A tryptophan at the end of a helix, beside a strip of valines and flanked by charged side chains, marked the site on the target, the Holliday junction resolvase RuvX from Gammaproteobacteria. The binder was a helical minibinder of 94 residues. All structures and outcomes here were computed, and none was verified by measurement.

Target sequence: MNKAQVVICFDYGTSKIGVCVGETVTGSANLLDVIDNDRFLADSLKIIFLEWRPDLCIVGEPESPSEDFKKGKKSFVNLIKTEFNLPIEYADETLSSQTVPKETSKHLLDSYSAKIIFEGWFNKK

Starting binder, the first baseline: SKEELKELEEILEEIAQLYKKMRKSINEETVEEFFKLVERIKKFFEDVGIDTEEFKEIAEELKEVEDGEPDADKIKEIAFYLLIILMKLQRKLR

Structure prediction before any mutation:
């Protein structure tokens, strides 16, 4: 009954988007490079989606986001749905790991947030 | 073929269980299990005649591990990648 799924999880930001790839067989996720939220976003997503071919995308839901953030995230979600034909689920960001491992490179901190989002999503299932 | 799918599903179960062990700790036993499973995966791809970009990526990753000293983080990274690739292959064969 349960199908193994490959999942890409995003920590959306107006400048940068954290990314991780996870799977539902073991519930594990690995960090991917943070991507820039700029005019090349669709190209960046295409590279990621061609490499991993996910079944589902997860996008975090922060508390009290600004209007600009909401607009930008809506456009981001629409891009994934319409250009890549991938389903979207949302995950609550309120329960995040409080500790980032000291070994985490600074350029991957946003992607570590995406991993926390995935872990929260997976554990609520 | 159904027999190929059954073999793939057995390999998937093994790599998933091994990856779960490796997330907790890596030792000589789990490293040996990893390389044995890698050889089973390589033979499976040869037997089914898969010559895809995914197979080439797997071969490159495996060569890096075989040529170097065992690195626990690298081995876990490659095990995760193999799990994903095998999951994608399973979807193609169904």
């Amino acid at each position: 009954m349960n199908k193994a799924q490959v999942v890409i999880c995003f920590d959306y930001g107006t400048s940068k988007i954290g990314v991780c790839v996870g799977e539902t067989v073991t519930g594990s996720a690995n960090l991917l490079d943070v991507i820039d939220n700029d005019r090349f976003l669709a190209d960046s997503l295409k590279i990621i989606f061609l490499e991993w071919r996910p079944d589902l995308c997860i996008v975090g839901e922060p508390e009290s986001p600004s209007e600009d953030f909401k607009k930008g995230k809506k456009s981001f979600v629409n891009l994934i749905k319409t250009e890549f034909n991938l389903p979207i689920e949302y995950a609550d960001e309120t329960l995040s790991s409080q500790t980032v491992p000291k070994e985490t490179s600074k350029h991957l901190l946003d992607s570590y947030s995406a991993k926390i989002i995935f872990e929260g999503w997976f554990n609520k299932k | 073929s159904k027999e190929e799918l059954k073999e793939l599903e057995e390999i998937l179960e093994e790599i998933a269980q091994l990856y779960k062990k490796m997330r907790k700790s890596i030792n000589e036993e789990t490293v040996e299990e990893f390389f044995k499973l890698v050889e089973r995966i390589k033979k499976f791809f040869e037997d089914v005649g898969i010559d895809t970009e995914e197979f080439k990526e797997i071969a490159e990753e495996l060569k890096e591990v075989e040529d170097g000293e065992p690195d626990a983080d690298k081995i876990k990274e490659i095990a995760f990648y193999l799990l994903i690739i095998l999951m994608k292959l399973q979807r193609k064969l169904r």

Trial 1 was E54M+I84R. Binder Glu54 had grazed target Arg53, while Ile84, on helix 4, had rested on target Val6, Glu23 and Trp52. Honestly, the mutant looked like a step backward in predicted binding and was dropped. No reliable pose emerged. A charge on that largely nonpolar patch was a plausible cause, though neither mutation was isolated.

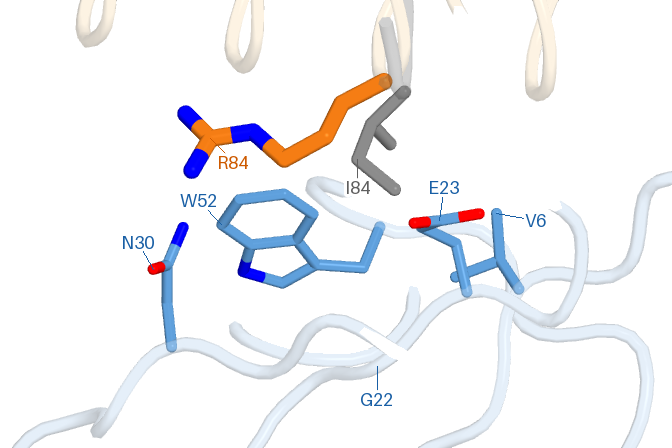
I84R is shown near target Val6, Glu23 and Trp52, with the old side chain gray, the new one orange and target residues blue. Dashes in these pictures mark polar contacts in a single prediction; the text follows the consensus of the predictions, so the two can differ.

Trial 2 was A16E+K20E+K92N. On binder helix 1, Ala16 had brushed target Val25 and Thr26, and Lys20 had leaned on that threonine; binder Lys92 had no steady partner. Predicted affinity stood below that of the baseline, which was kept. The binder could not be placed with confidence, perhaps because two carboxylates suited this uncharged loop poorly.

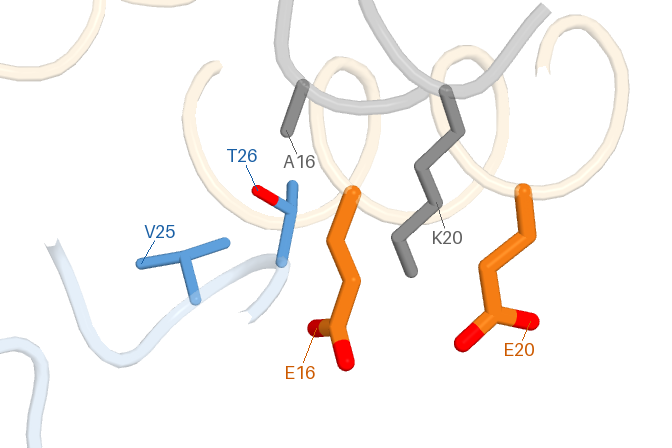
A16E+K20E is shown with target Val25 and Thr26.

Trial 3 was M87I, on helix 4, where methionine had covered target Ala4, Gln5, Val6, Glu23 and Val25. Should it be adopted, the prediction ran, the target would be held far more tightly, so it entered the baseline. Isoleucine touched the same residues. Its stiffer, branched side chain may have filled the space with less loss of freedom.

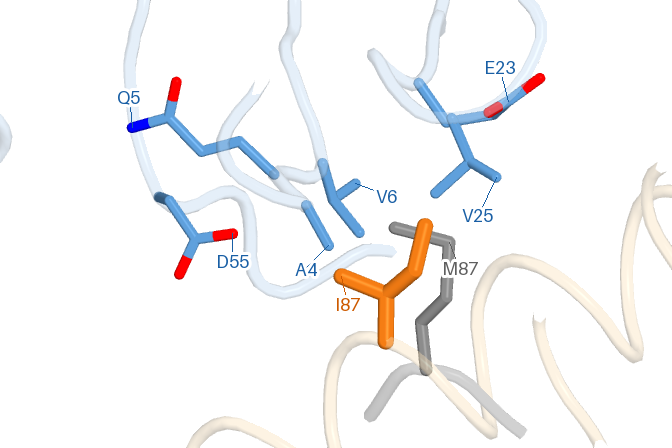
M87I is shown with target Ala4, Gln5, Val6, Glu23 and Val25.

Trial 4 was R91W. On helix 4, Arg91 had formed a salt bridge with target Asp55 and a hydrogen bond to the backbone of target Arg53. The mutation yielded a binder expected to grip about as firmly as the baseline, and was left out. Tryptophan lay on target Lys3 and bonded to the Ala4 backbone, while binder Phe80 reached target Trp52, possibly offsetting the lost links.

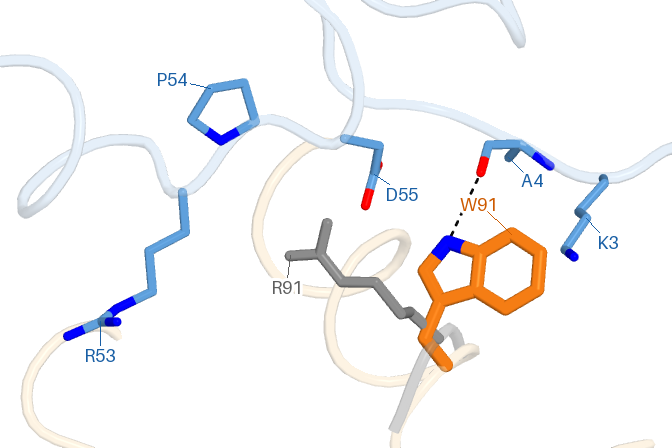
R91W is shown with target Lys3, Ala4, Arg53 and Asp55.

Trial 5 was R23K+I84R. Binder Arg23, on helix 1, had hydrogen-bonded to target Ser28, and Ile84 had sat against target Val6, Glu23 and Trp52. Benchmarked against the baseline, the variant ranked far lower for predicted binding and was discarded. Again no credible pose appeared, casting suspicion on the shared mutation, I84R.

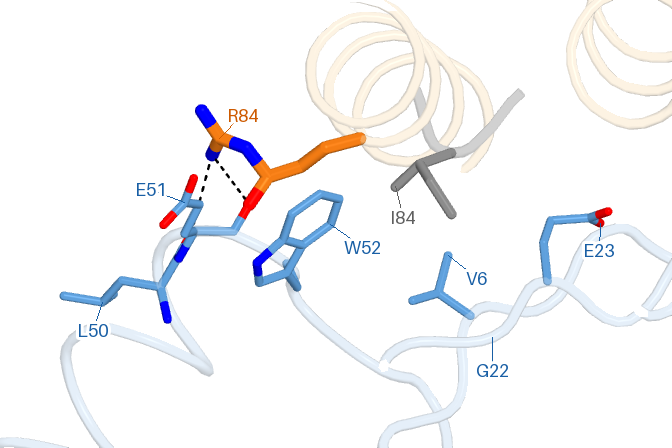
I84R is shown with target Val6, Glu23, Glu51 and Trp52.

Trial 6 was A16V+Y81L+K88R. Ala16 had skimmed target Val25 and Thr26; on helix 4, Tyr81 had rested on target Trp52, and Lys88 had sat near the similarly charged target Arg53. The mutant looked like a step backward in the model and was dropped. Val16 made only faint contact, Leu81 still met the tryptophan, and Arg88 pressed against the arginine, probably preserving the repulsion. Binder Tyr19 and Phe80 gained target Ser28 and Gly22 respectively, while Lys20 lost target Thr26, so no single cause stood out.

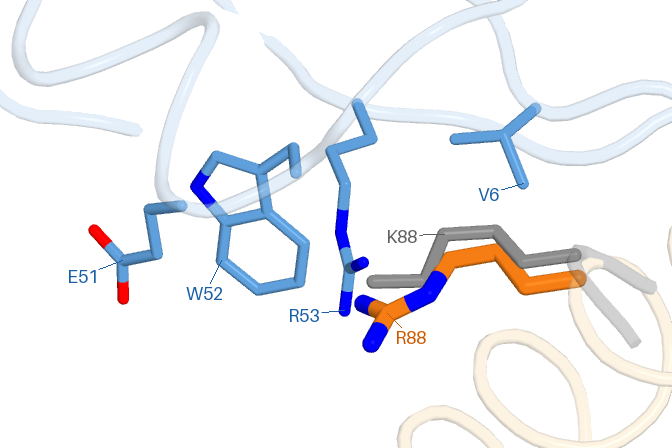
K88R is shown with target Trp52 and Arg53.

Trial 7 was D51P, at a binder loop residue with no lasting target contact. Computed affinity stood about level with that of the baseline, which was retained. Proline found no partner either, and the loop apparently tolerated its rigidity.

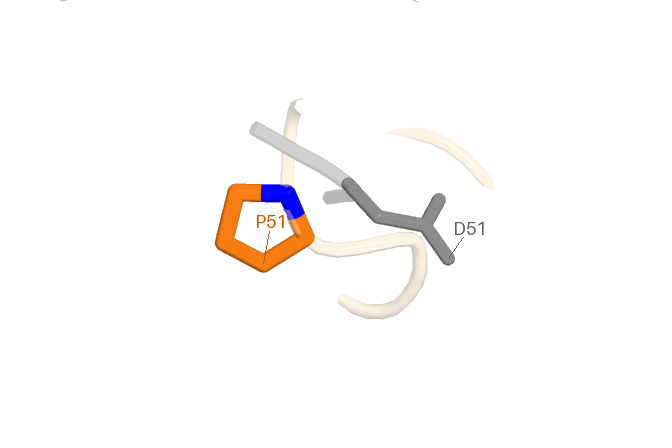
D51P is shown with no target residue close enough to draw.

Trial 8 was F80Y+I84L. On helix 4, Phe80 had lain against target Val21 and Asn30, and Ile84 against target Val6, Glu23 and Trp52. Were the pair adopted, the target was predicted to be held far more weakly, so it was set aside. There was no dependable pose to inspect. The added hydroxyl, the shifted branch point or both might have spoiled the fit.

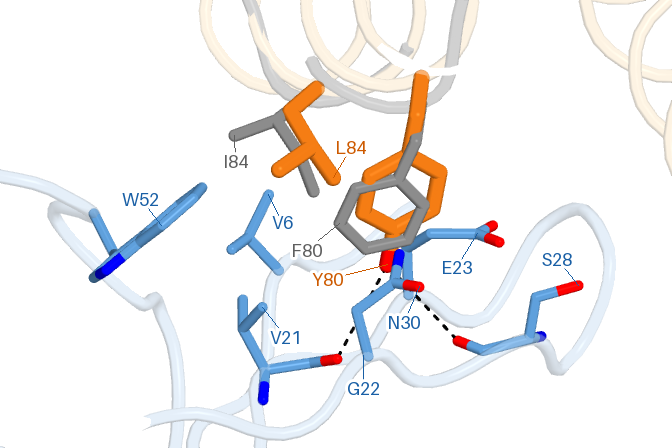
F80Y+I84L is shown with target Val6, Val21, Asn30 and Trp52.

Trial 9 was K88N, at the binder lysine beside target Arg53. It yielded a binder predicted to grip more firmly, which became the baseline. Asn88 hydrogen-bonded to the backbone of target Trp52. A neutral amide probably helped both by making that bond and by removing a repulsion that arginine had left in place.

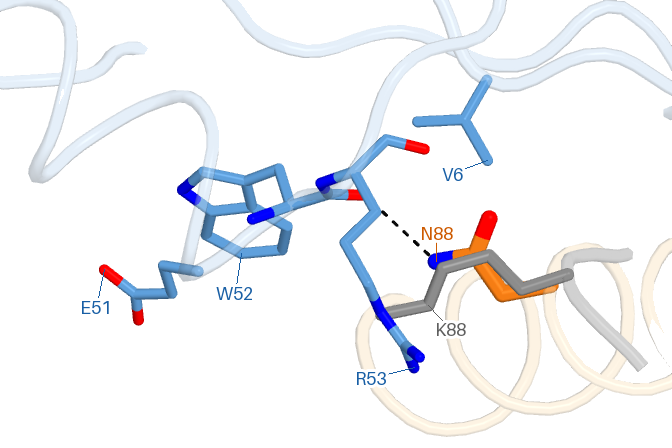
K88N is shown with target Trp52 and Arg53.

Trial 10 was D51K, at the binder loop aspartate, which still lacked a steady partner. Benchmarked against the baseline, the variant ranked about equally for modelled binding and was not kept. Lysine did not engage the target either, which likely explained why reversing the charge mattered little.

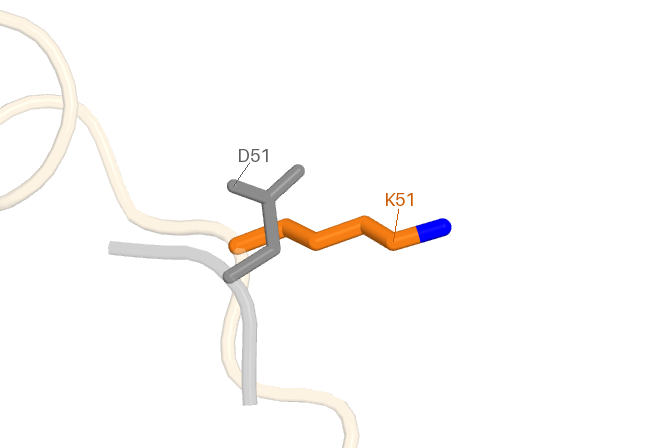
D51K is shown with no target residue in drawing range.

Trial 11 was R23S+L83K. Binder Arg23 had bonded to target Ser28, and Leu83, on helix 4, had leaned on target Glu23. Honestly, the mutant looked like a large step backward in predicted binding and was dropped. Ser23 lost contact, while Lys83 formed a salt bridge with target Glu23 and hydrogen bonds to target Thr26 and Ser28. However, binder Ile87 lost target Val25, and Asn88 lost its backbone bond. The new polar links perhaps could not repay those losses and the cost of stripping water from lysine.

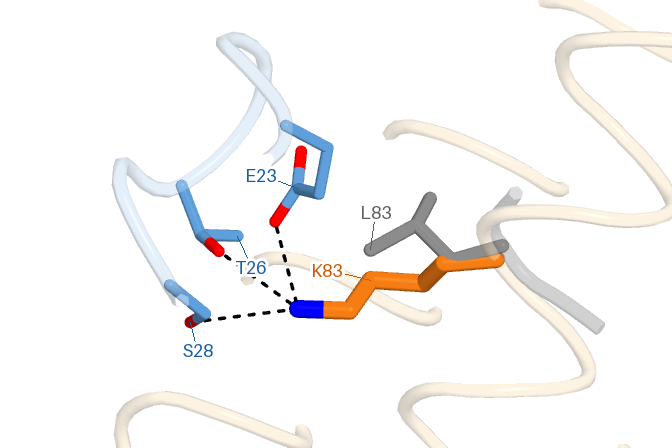
L83K is shown with target Glu23, Thr26 and Ser28.

Trial 12 was F80Y alone. In this baseline, Phe80 had touched target Val21, Asn30 and Trp52. Predicted affinity after the mutation stood below that of the baseline, so phenylalanine stayed. Tyrosine bonded to the backbone of target Ser28 and met Glu23 and Asn30, but left Val21 and Trp52. Satisfying the hydroxyl seemed to draw the ring away from its nonpolar partners.

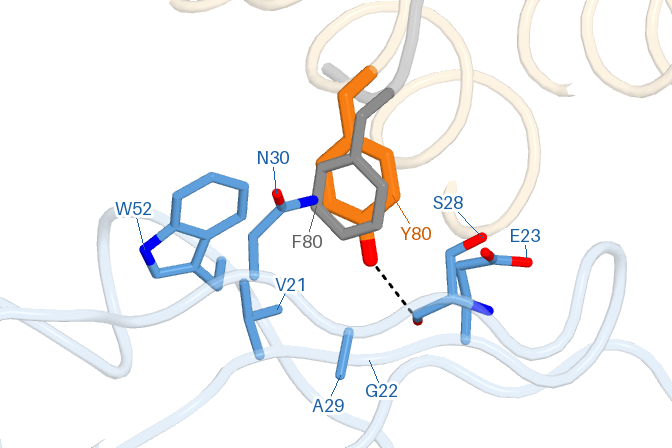
F80Y is shown with target Val21, Ser28, Asn30 and Trp52.

Trial 13 was R23S+I87T. Binder Arg23 had held target Ser28, and Ile87 had spanned target Ala4, Gln5, Val6, Glu23 and Val25. Should the pair be adopted, the model indicated, the target would be held far more weakly, so it was rejected. Ser23 had no steady partner, and Thr87 lost target Glu23 and Val25, although binder Leu83 picked up that valine. Threonine was probably too small and polar, but the lost hydrogen bond could also have contributed.

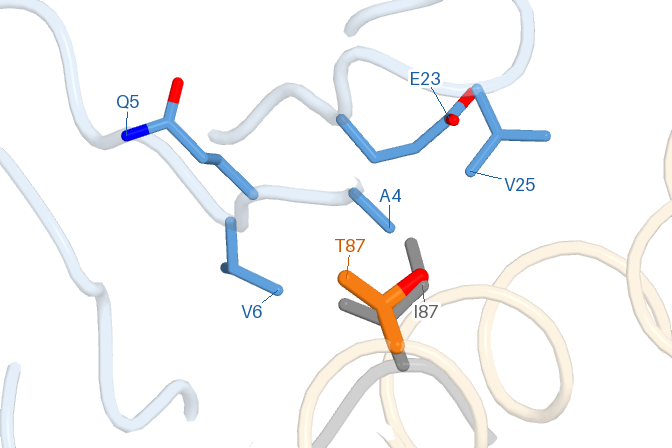
I87T is shown with target Ala4, Val6, Glu23 and Val25.

Trial 14 was A16I, at the helix 1 alanine that had just reached target Val25 and Thr26. It yielded a binder expected to grip far less firmly, and was discarded. Isoleucine settled against target Val25, so the contacts alone did not explain the loss. Glutamate and valine here had also appeared in poorer variants, suggesting little room for anything larger than alanine.

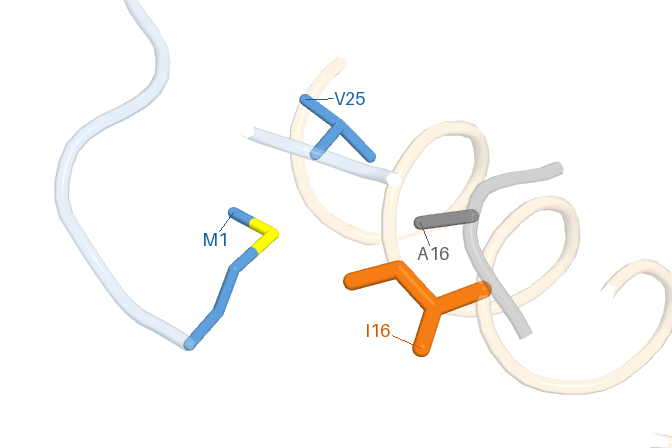
A16I is shown with target Met1 and Val25, the old binder overlaid on the new pose.

Trial 15 was I84F+R91Q. Ile84 had contacted target Val6, Glu23 and Trp52, while Arg91 had linked to target Asp55 and the Arg53 backbone. Benchmarked against the baseline, the variant ranked far lower for computed binding and was dropped. Phe84 added target Val21 and Gly22, and Gln91 traded both links for a bond to the backbone of target Ala4. Crowding by the ring or a poorly compensated loss of the salt bridge could have been responsible.

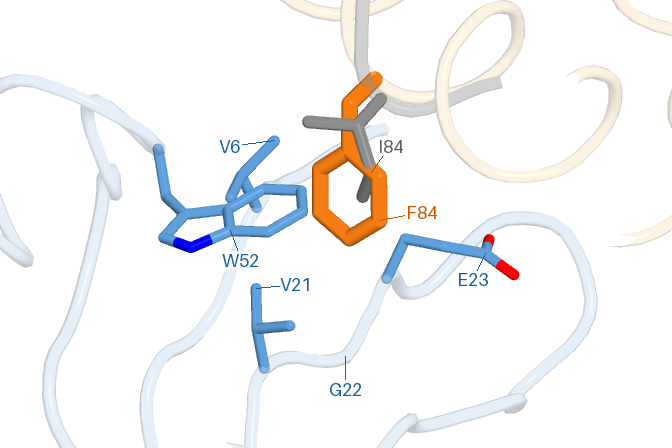
I84F is shown with target Val6, Val21, Gly22 and Trp52.

Trial 16 was E54R+A72P+K92E. Glu54, on binder helix 3, had grazed target Glu51 and Arg53; Ala72 and Lys92, on helix 4, had no steady partners. The mutant looked like an improvement in predicted binding, and all three mutations entered the baseline. Arg54 bonded to the backbone of target Glu51 and lay against target Arg53 despite their like charges. That target arginine also gained a salt bridge from binder Glu92 and a backbone hydrogen bond from binder Asn88. This richer polar network was a likely reason, though no mutation could be credited alone.

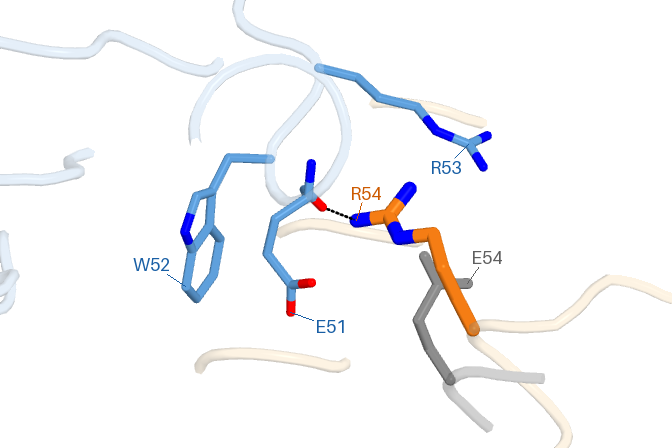
E54R is shown with target Glu51, Trp52 and Arg53.

Trial 17 was E3K+F45Y, on binder helices 1 and 2, where neither residue had steadily touched the target. Modelled affinity stood above that of the baseline, and both were carried forward. Neither new side chain engaged the target, and the salt bridge from binder Glu92 disappeared, so the contacts left the gain unexplained.

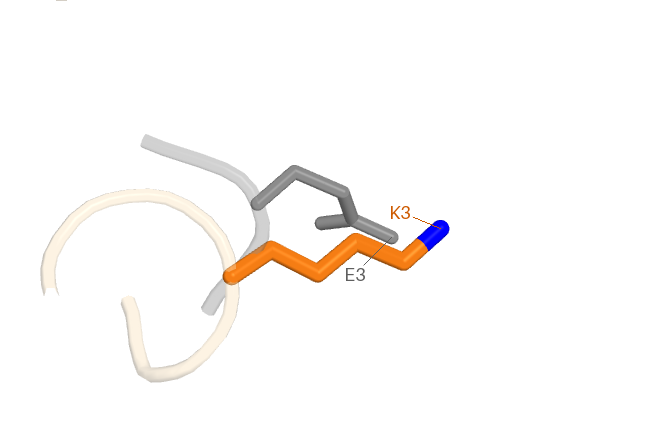
E3K is shown with no target residue near enough to draw.

Trial 18 was R91K. Arg91 had paired with target Asp55 and hydrogen-bonded to the backbone of target Arg53 and Pro54. Were lysine adopted, the target was expected to be held more weakly, so arginine stayed. Lys91 kept the salt bridge but neither backbone bond. Target Arg53 regained binder Glu92 but lost a salt bridge with binder Asp51 and its bond to binder Asn88. A single amine probably could not replace arginine's spread of hydrogen-bond donors and, unlike tryptophan, brought no new packing in exchange.

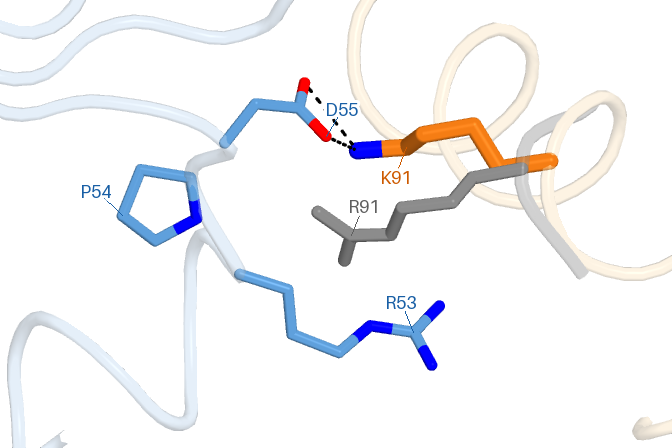
R91K is shown with target Arg53, Pro54 and Asp55.

Trial 19 was I84V, at the isoleucine resting on target Val6, Glu23 and Trp52. It yielded a binder predicted to grip about as firmly as the baseline, and was not adopted. Valine gave up target Glu23 but kept Val6 and Trp52, suggesting that a compact, beta-branched side chain between those two was enough.

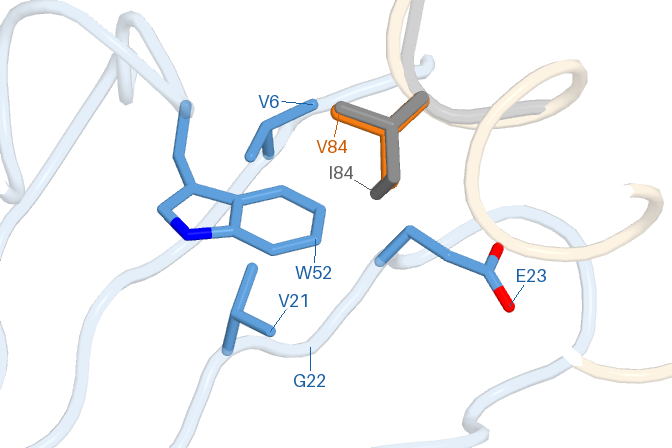
I84V is shown with target Val6, Glu23 and Trp52.

The best design overall carried E3K+F45Y+E54R+A72P+M87I+K88N+K92E. Its predicted binding was far better than that of the start, and its interface was modelled with confidence.

Final binder: SKKELKELEEILEEIAQLYKKMRKSINEETVEEFFKLVERIKKFYEDVGIDTERFKEIAEELKEVEDGEPDPDKIKEIAFYLLIILINLQRELR

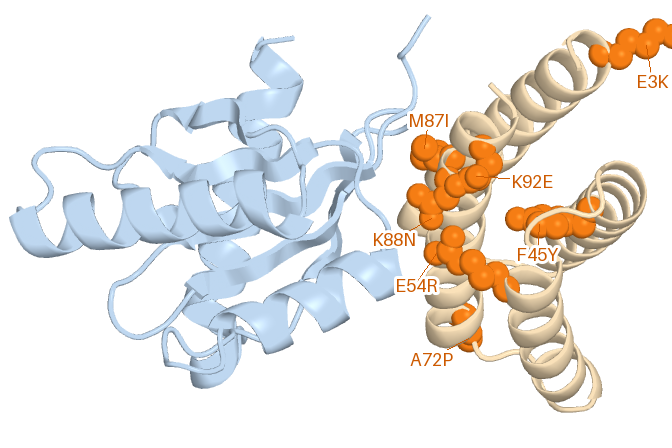
The final complex is shown with the target pale blue, the binder pale orange and side chains that differ from the start as orange spheres.

The predictions favored an interface carried by binder helix 4, with a nonpolar center: Phe80 on target Val21 and Asn30, isoleucine or valine at 84 on target Val6 and Trp52, and isoleucine at 87 across target Val6 and Val25. Alongside, binder Tyr81 met target Glu51 and Trp52, and Leu83 met target Glu23, though neither was varied alone. At the polar edge, they favored neutral Asn88 bonding to the target backbone, and Arg91 reaching both that backbone and target Asp55, with tryptophan a comparable option on an earlier baseline. Binder Arg54 and Glu92 were supported only as part of a group.

The predictions argued against bulk at binder position 16, a hydroxyl at 80, positive charge at 88 and lysine at 91. Less certainly, since these came only in combinations, they disfavored arginine, leucine or phenylalanine at 84, lysine at 83, threonine at 87 and replacing binder Arg23. New polar contacts generally looked unhelpful when they came at the expense of the nonpolar fit.